# Mutating a nanobody against a FabA-like protein

The target was a FabA-like domain-containing protein from Rhodovibrio.

Target sequence: MSEPALTTQLRVDPDDPCLTGHFPDRPVVPAAAILDRLAAWLETATAVEVTGVDRARIKLALLPQVTWQVHAGPHDQGRIKVTCTQDDRTALNATFTVAARDQR

Starting nanobody, numbered sequentially along the chain: DVQLVESGGGVVQPGGSLRLSCVASGYSVSSLRMGWYRQAPGKEREKVAHIGYSGRTTYADSAKGRFTISRDESKNTVYLQMNSLRPEDTAAYYCRANNIFLNRVYWGQGTLVTVSS

All structures and binding effects described here came from calculation, not experiment.

## Gly52Arg/Phe101Met

This mutant was a heavy loser in predicted binding. In the nanobody, Gly52 had grazed target Asp36, and Phe101 had rested against target Ala32 and Leu35. The mutant could not be placed reliably, so crowding by arginine and loss of the aromatic ring both remained possible causes.

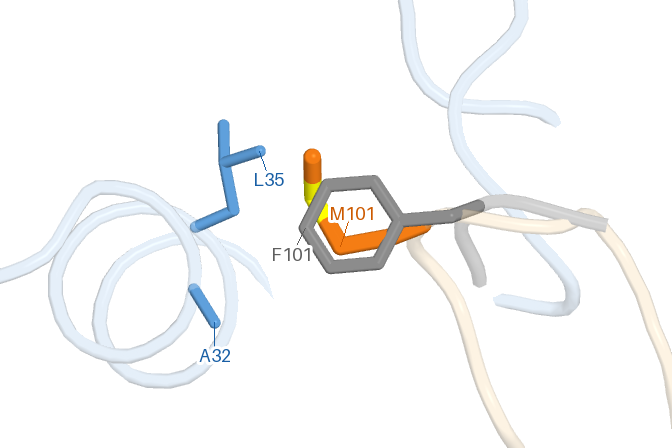
Phe101Met beside target Ala32 and Leu35, with the old side chain gray, the new one orange and target residues blue. Throughout, dashed lines are the polar contacts of just the one model drawn; a bond that most other predictions lack is treated as absent in the text.

## Tyr53Ile/Asn98Leu

Next to the parent sequence, this mutant was predicted to bind worse. Tyr53 had lain against target Ala32 and Asp36, while Asn98 had hydrogen-bonded to the backbone of target Thr51. A leucine side chain cannot make that bond, but with no dependable structure, neither mutation could be singled out.

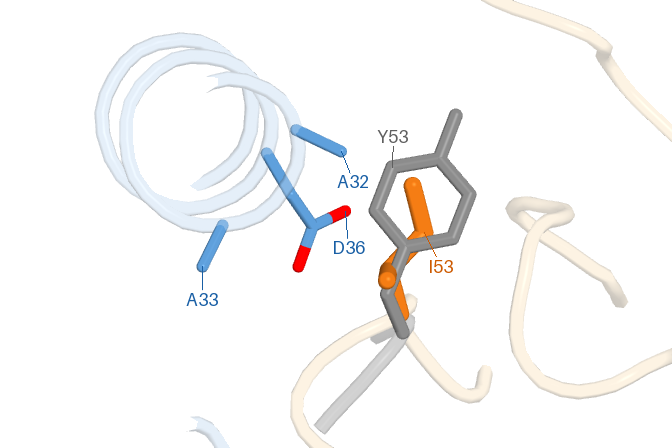
Tyr53Ile beside target Ala32, Ala33 and Asp36.

## Ile100Leu/Asn103Gly

Upon Ile100Leu/Asn103Gly, the complex was predicted to form more readily, and the mutant became the parent sequence. Leu100 kept isoleucine's packing against target Leu35, Gly52 and Val53 and its backbone hydrogen bond to Val53, and also reached target Phe96. Neighboring Phe101 gained contact with target Val53. Gly103 gave up asparagine's hydrogen bond to that residue's backbone. Fuller hydrophobic packing may have outweighed this loss, although the mutations were not tested separately.

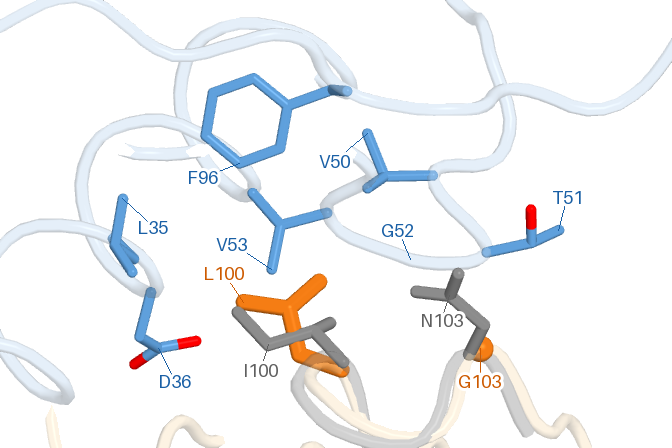
Ile100Leu/Asn103Gly with target Leu35, Gly52, Val53 and Phe96.

## Tyr53Leu

Tyr53Leu was a gain for predicted binding and was carried forward. Like tyrosine, leucine lay against target Ala32 and Asp36, with its backbone hydrogen-bonded to Asp36. Elsewhere, packing lapsed between Arg56 and target Arg37, and between Phe101 and target Val53. The contacts therefore did not explain the improvement.

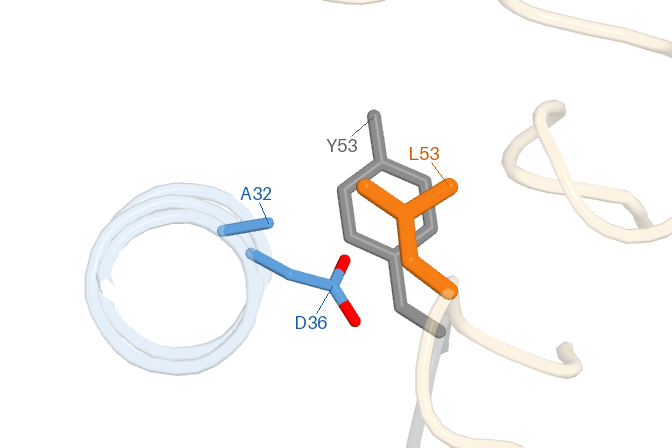
Tyr53Leu beside target Ala32 and Asp36.

## Asn98Gln/Leu100Ala

Of the parent sequence and this mutant, the better predicted binder was the parent, by far. No trustworthy complex emerged. Alanine was probably too small to replace leucine against target Leu35 and Val53, and glutamine's extra methylene may have misaligned the amide that bonded to target Thr51.

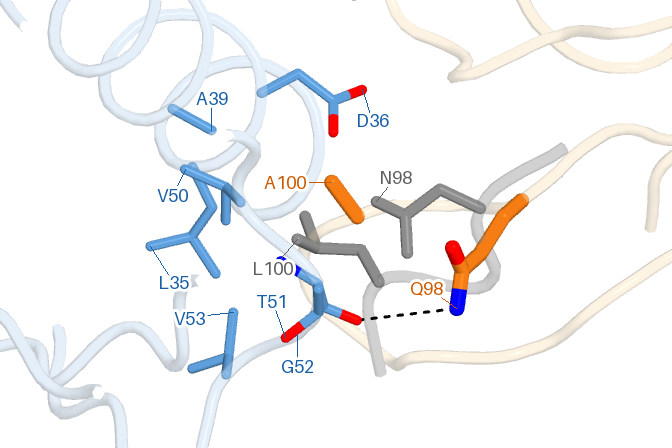
Asn98Gln/Leu100Ala with target Leu35 and Val50 to Val53.

## Arg33Leu/Phe101Val

This pair sharply lowered predicted affinity. Arg33 had formed salt bridges with target Asp36 and Glu43, which leucine cannot do, and valine offered less surface than Phe101 to target Ala32 and Leu35. Either loss could have mattered; the mutant's placement was uncertain.

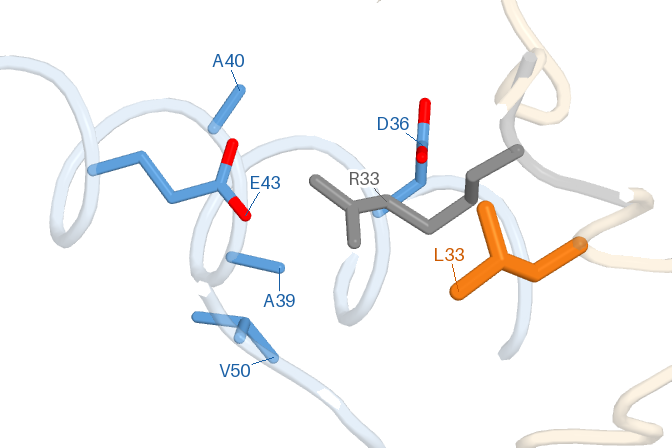
Arg33Leu near target Asp36, Ala39, Ala40 and Glu43.

## Leu100Val

Leu100Val lost by a wide margin in computed binding and yielded no reliable structure. Leucine, and isoleucine before it, had packed against target Leu35, Gly52 and Val53. Valine is also hydrophobic but one carbon smaller, which suggested that this patch needed sufficient reach as well as nonpolar character.

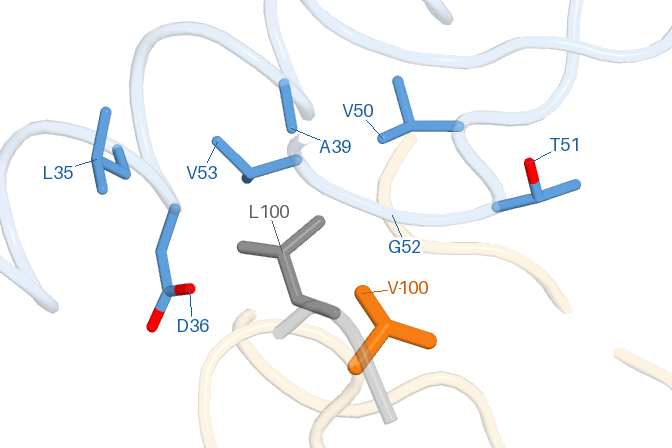
Leu100Val with target Leu35, Gly52 and Val53.

## Arg96Asn

Compared with the parent sequence, Arg96Asn was expected to bind far worse. Arginine had made a salt bridge with target Glu49 and a hydrogen bond to the backbone of target Val50. The mutant's binding mode was unresolved, but short, neutral asparagine could probably replace neither interaction.

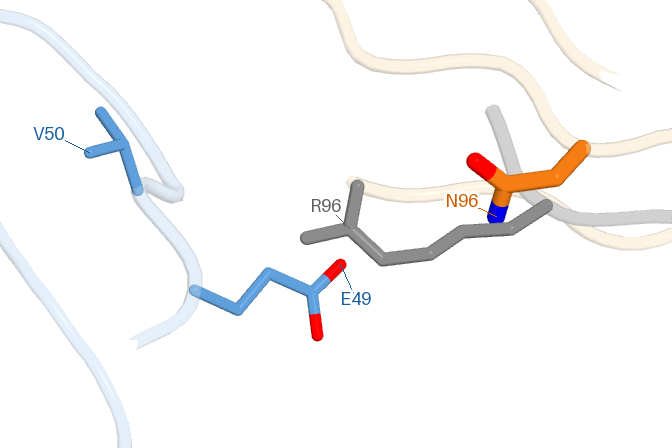
Arg96Asn beside target Glu49 and Val50.

## Ser54Gly

With Ser54Gly, the modelled complex formed more readily, and the mutation was kept. Serine had pressed against target Cys18, whereas glycine only brushed target Pro17, Cys18 and Ala33. Phe101 also regained its contact with target Val53. Removing the side chain may have let the CDR2 loop settle more comfortably.

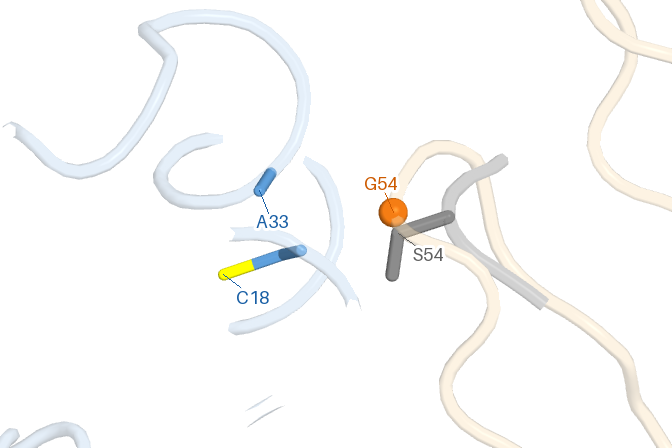
Ser54Gly beside target Cys18 and Ala33.

## Arg33Ser/Leu53Phe

Arg33Ser/Leu53Phe was a large loss for predicted binding, with no credible arrangement of the complex. Serine lacked the charge and length with which Arg33 had engaged target Asp36, Glu43 and the Val50 backbone. Phenylalanine returned a ring to the site by target Ala32, where leucine had outperformed tyrosine, so both mutations may have contributed.

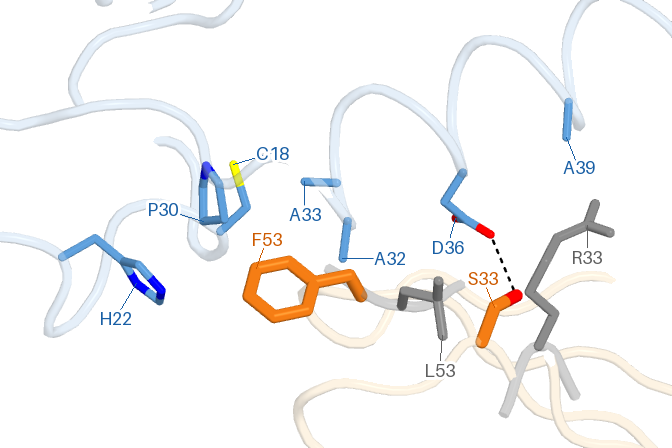
Arg33Ser/Leu53Phe with target Cys18, Ala32, Asp36 and Ala39.

## Arg104Lys/Val105Ile

Between this mutant and the parent sequence, neither was the clearly better predicted binder, so the parent stayed. Lysine, like the nanobody's Arg104, merely skimmed target Thr51. Ile105 kept valine's packing on Thr51 and added target Glu49, while Arg33 lost its bond to the target Val50 backbone. This edge appeared to tolerate conservative changes.

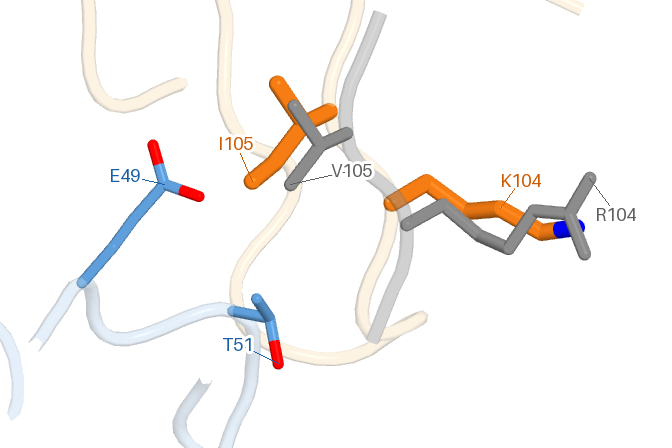
Arg104Lys/Val105Ile beside target Glu49 and Thr51.

## Asn98Ser/Arg104Thr

Together these mutations greatly reduced computed affinity. Neither new residue held a lasting contact, and Asn98's hydrogen bond to target Thr51 was gone. Val105 also lost its packing on Thr51, and Arg33 its packing on target Asp36 and its bond to target Val50. Because position 104 had been peripheral, the shortened side chain at 98 was the likelier cause.

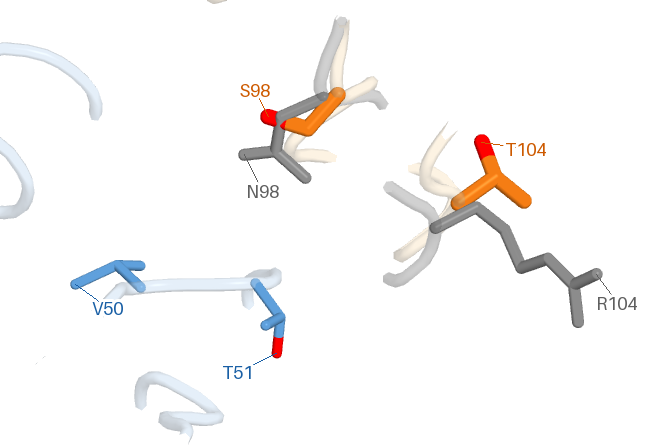
Asn98Ser/Arg104Thr beside target Val50 and Thr51.

## Gly52Leu/Asn99Gln/Leu100Tyr

This mutant was a decisive loser in predicted binding and could not be positioned with confidence. The nanobody's Gly52 and Asn99 had only light contact with target Asp36 and Thr51, respectively, while Leu100 had occupied the hydrophobic patch. Every mutation added bulk, making crowding plausible but hard to locate.

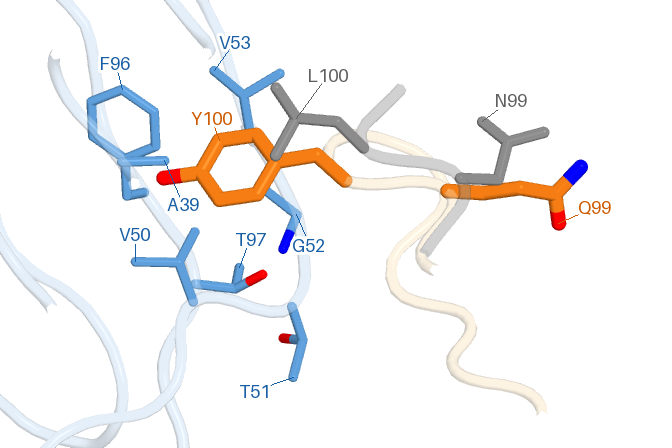
Asn99Gln/Leu100Tyr, overlaid on the parent's pose, near target Val50 to Val53 and Phe96.

## Arg56Tyr/Thr57Ile/Thr58Glu

Next to the parent sequence, this mutant was predicted to bind better, and it became the new parent. Arg56 had held a positive charge close to target Arg37; tyrosine packed against Arg37 and target Ala40 without that repulsion. Glu58 gained a hydrogen bond to target Thr44, while position 57 remained without steady contact.

Elsewhere, His50 bonded to target Asp36, Arg96 replaced Arg33 at the target Val50 backbone, and Leu100 met target Phe96 again. Charge relief and the new bonds plausibly helped, but no mutation was tested alone.

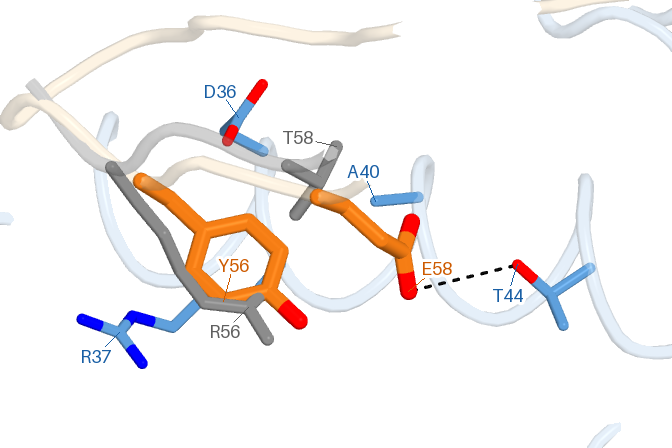
Arg56Tyr/Thr58Glu with target Asp36, Arg37, Ala40 and Thr44.

## Gly52Tyr

Upon Gly52Tyr, the complex was expected to form far less readily. Tyrosine added packing against target Asp36 and Ala40, but Lys47 lost its salt bridge to target Glu43, His50 its bond to target Asp36, and Leu53 its contact with target Ala32. The ring seemed to act as a wedge, gaining contact at its neighbors' expense.

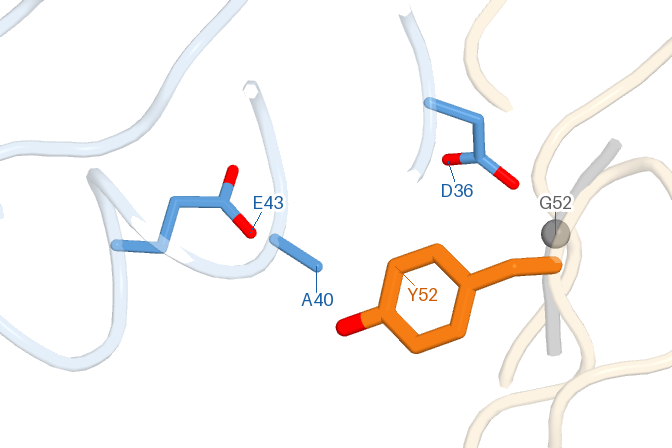
Gly52Tyr beside target Asp36, Ala40 and Glu43.

## Tyr56Arg/Leu100Val/Val105Pro

This combination was a severe loss for modelled binding and gave no dependable complex. It restored the positive charge that had sat near target Arg37 and put proline where Val105 had met target Thr51. Leu100Val, already very damaging alone, may have sufficed to explain the result.

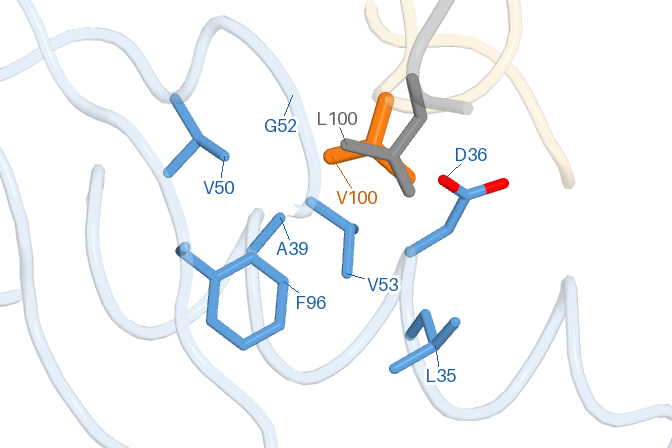
Leu100Val with target Leu35, Val53 and Phe96.

## Arg104Glu

Of the parent sequence and Arg104Glu, neither stood out in predicted binding, and the parent was retained. Both side chains made only glancing contact with target Thr51. Tolerance of a charge reversal suggested that this nanobody position contributed little.

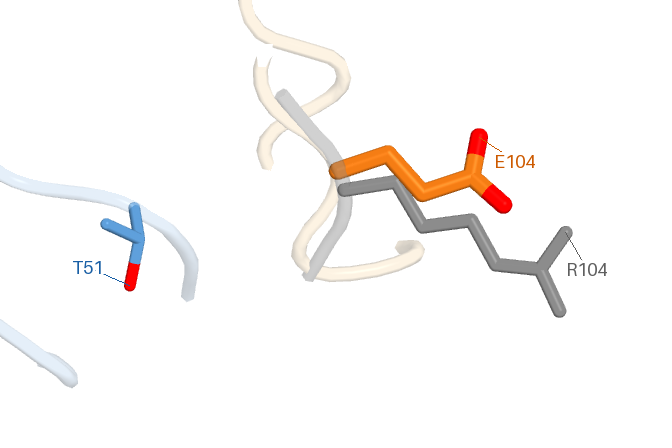
Arg104Glu beside target Thr51.

## Tyr56Lys/Asn98Thr/Leu100Phe

These mutations cut predicted affinity steeply. Lys56 put a like charge next to target Arg37, and Thr98 lacked asparagine's bond to target Thr51. Phe100 kept the backbone bond to target Val53 but traded packing on it for target Ala39 and Val50. The nanobody's His50, Glu58 and Arg96 also lost hydrogen bonds, suggesting a disturbance across the interface.

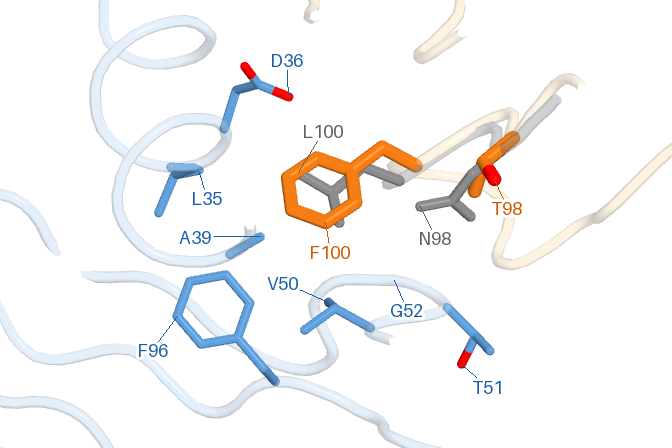
Asn98Thr/Leu100Phe with target Leu35, Ala39, Val50, Thr51 and Phe96.

## The final design and the target's preferences

The best design carried Tyr53Leu/Ser54Gly/Arg56Tyr/Thr57Ile/Thr58Glu/Ile100Leu/Asn103Gly. Its interface was modelled with confidence, and it was predicted to bind far better than the starting nanobody.

Final sequence: DVQLVESGGGVVQPGGSLRLSCVASGYSVSSLRMGWYRQAPGKEREKVAHIGLGGYIEYADSAKGRFTISRDESKNTVYLQMNSLRPEDTAAYYCRANNLFLGRVYWGQGTLVTVSS

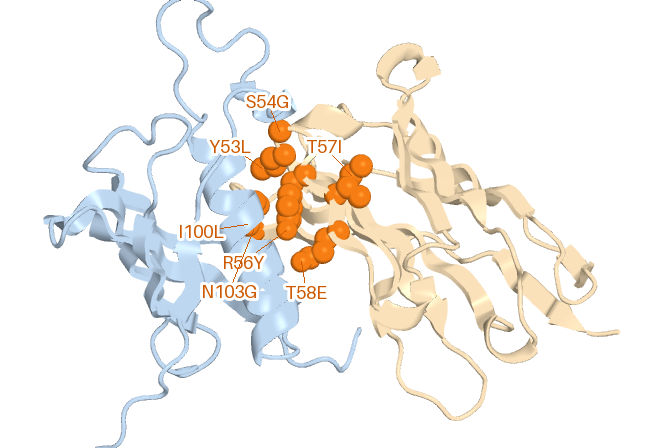
The final complex, with the target pale blue, the nanobody pale orange and side chains that differ from the start as orange spheres.

Along the target's Val50 to Val53 strand, the predictions favored a CDR3 that combined hydrogen bonds to the backbone with well-fitted hydrophobic packing. Arg96 and Asn98 bonded to target Val50 and Thr51. Leu100 paired its backbone with target Val53 and packed against target Leu35 and Phe96, while Phe101 covered target Ala32 and Leu35.

Along the target helix, they favored complementary charges and polar groups: Arg33, Lys47 and His50 facing acidic Asp36 and Glu43, neutral Tyr56 beside target Arg37, and Glu58 reaching target Thr44. CDR2 fared best with leucine at 53 and glycines at 52 and 54, the last forming a backbone hydrogen bond with target Cys18 in the final model.

Single mutants argued against a bulky ring at nanobody position 52, a short neutral residue at 96 and an undersized one at 100. Combined mutants argued, less directly, against replacing Arg33, Asn98 or Phe101, against positive charge at 56, and against aromatic rings at 100. Position 104 accepted either charge with little predicted effect.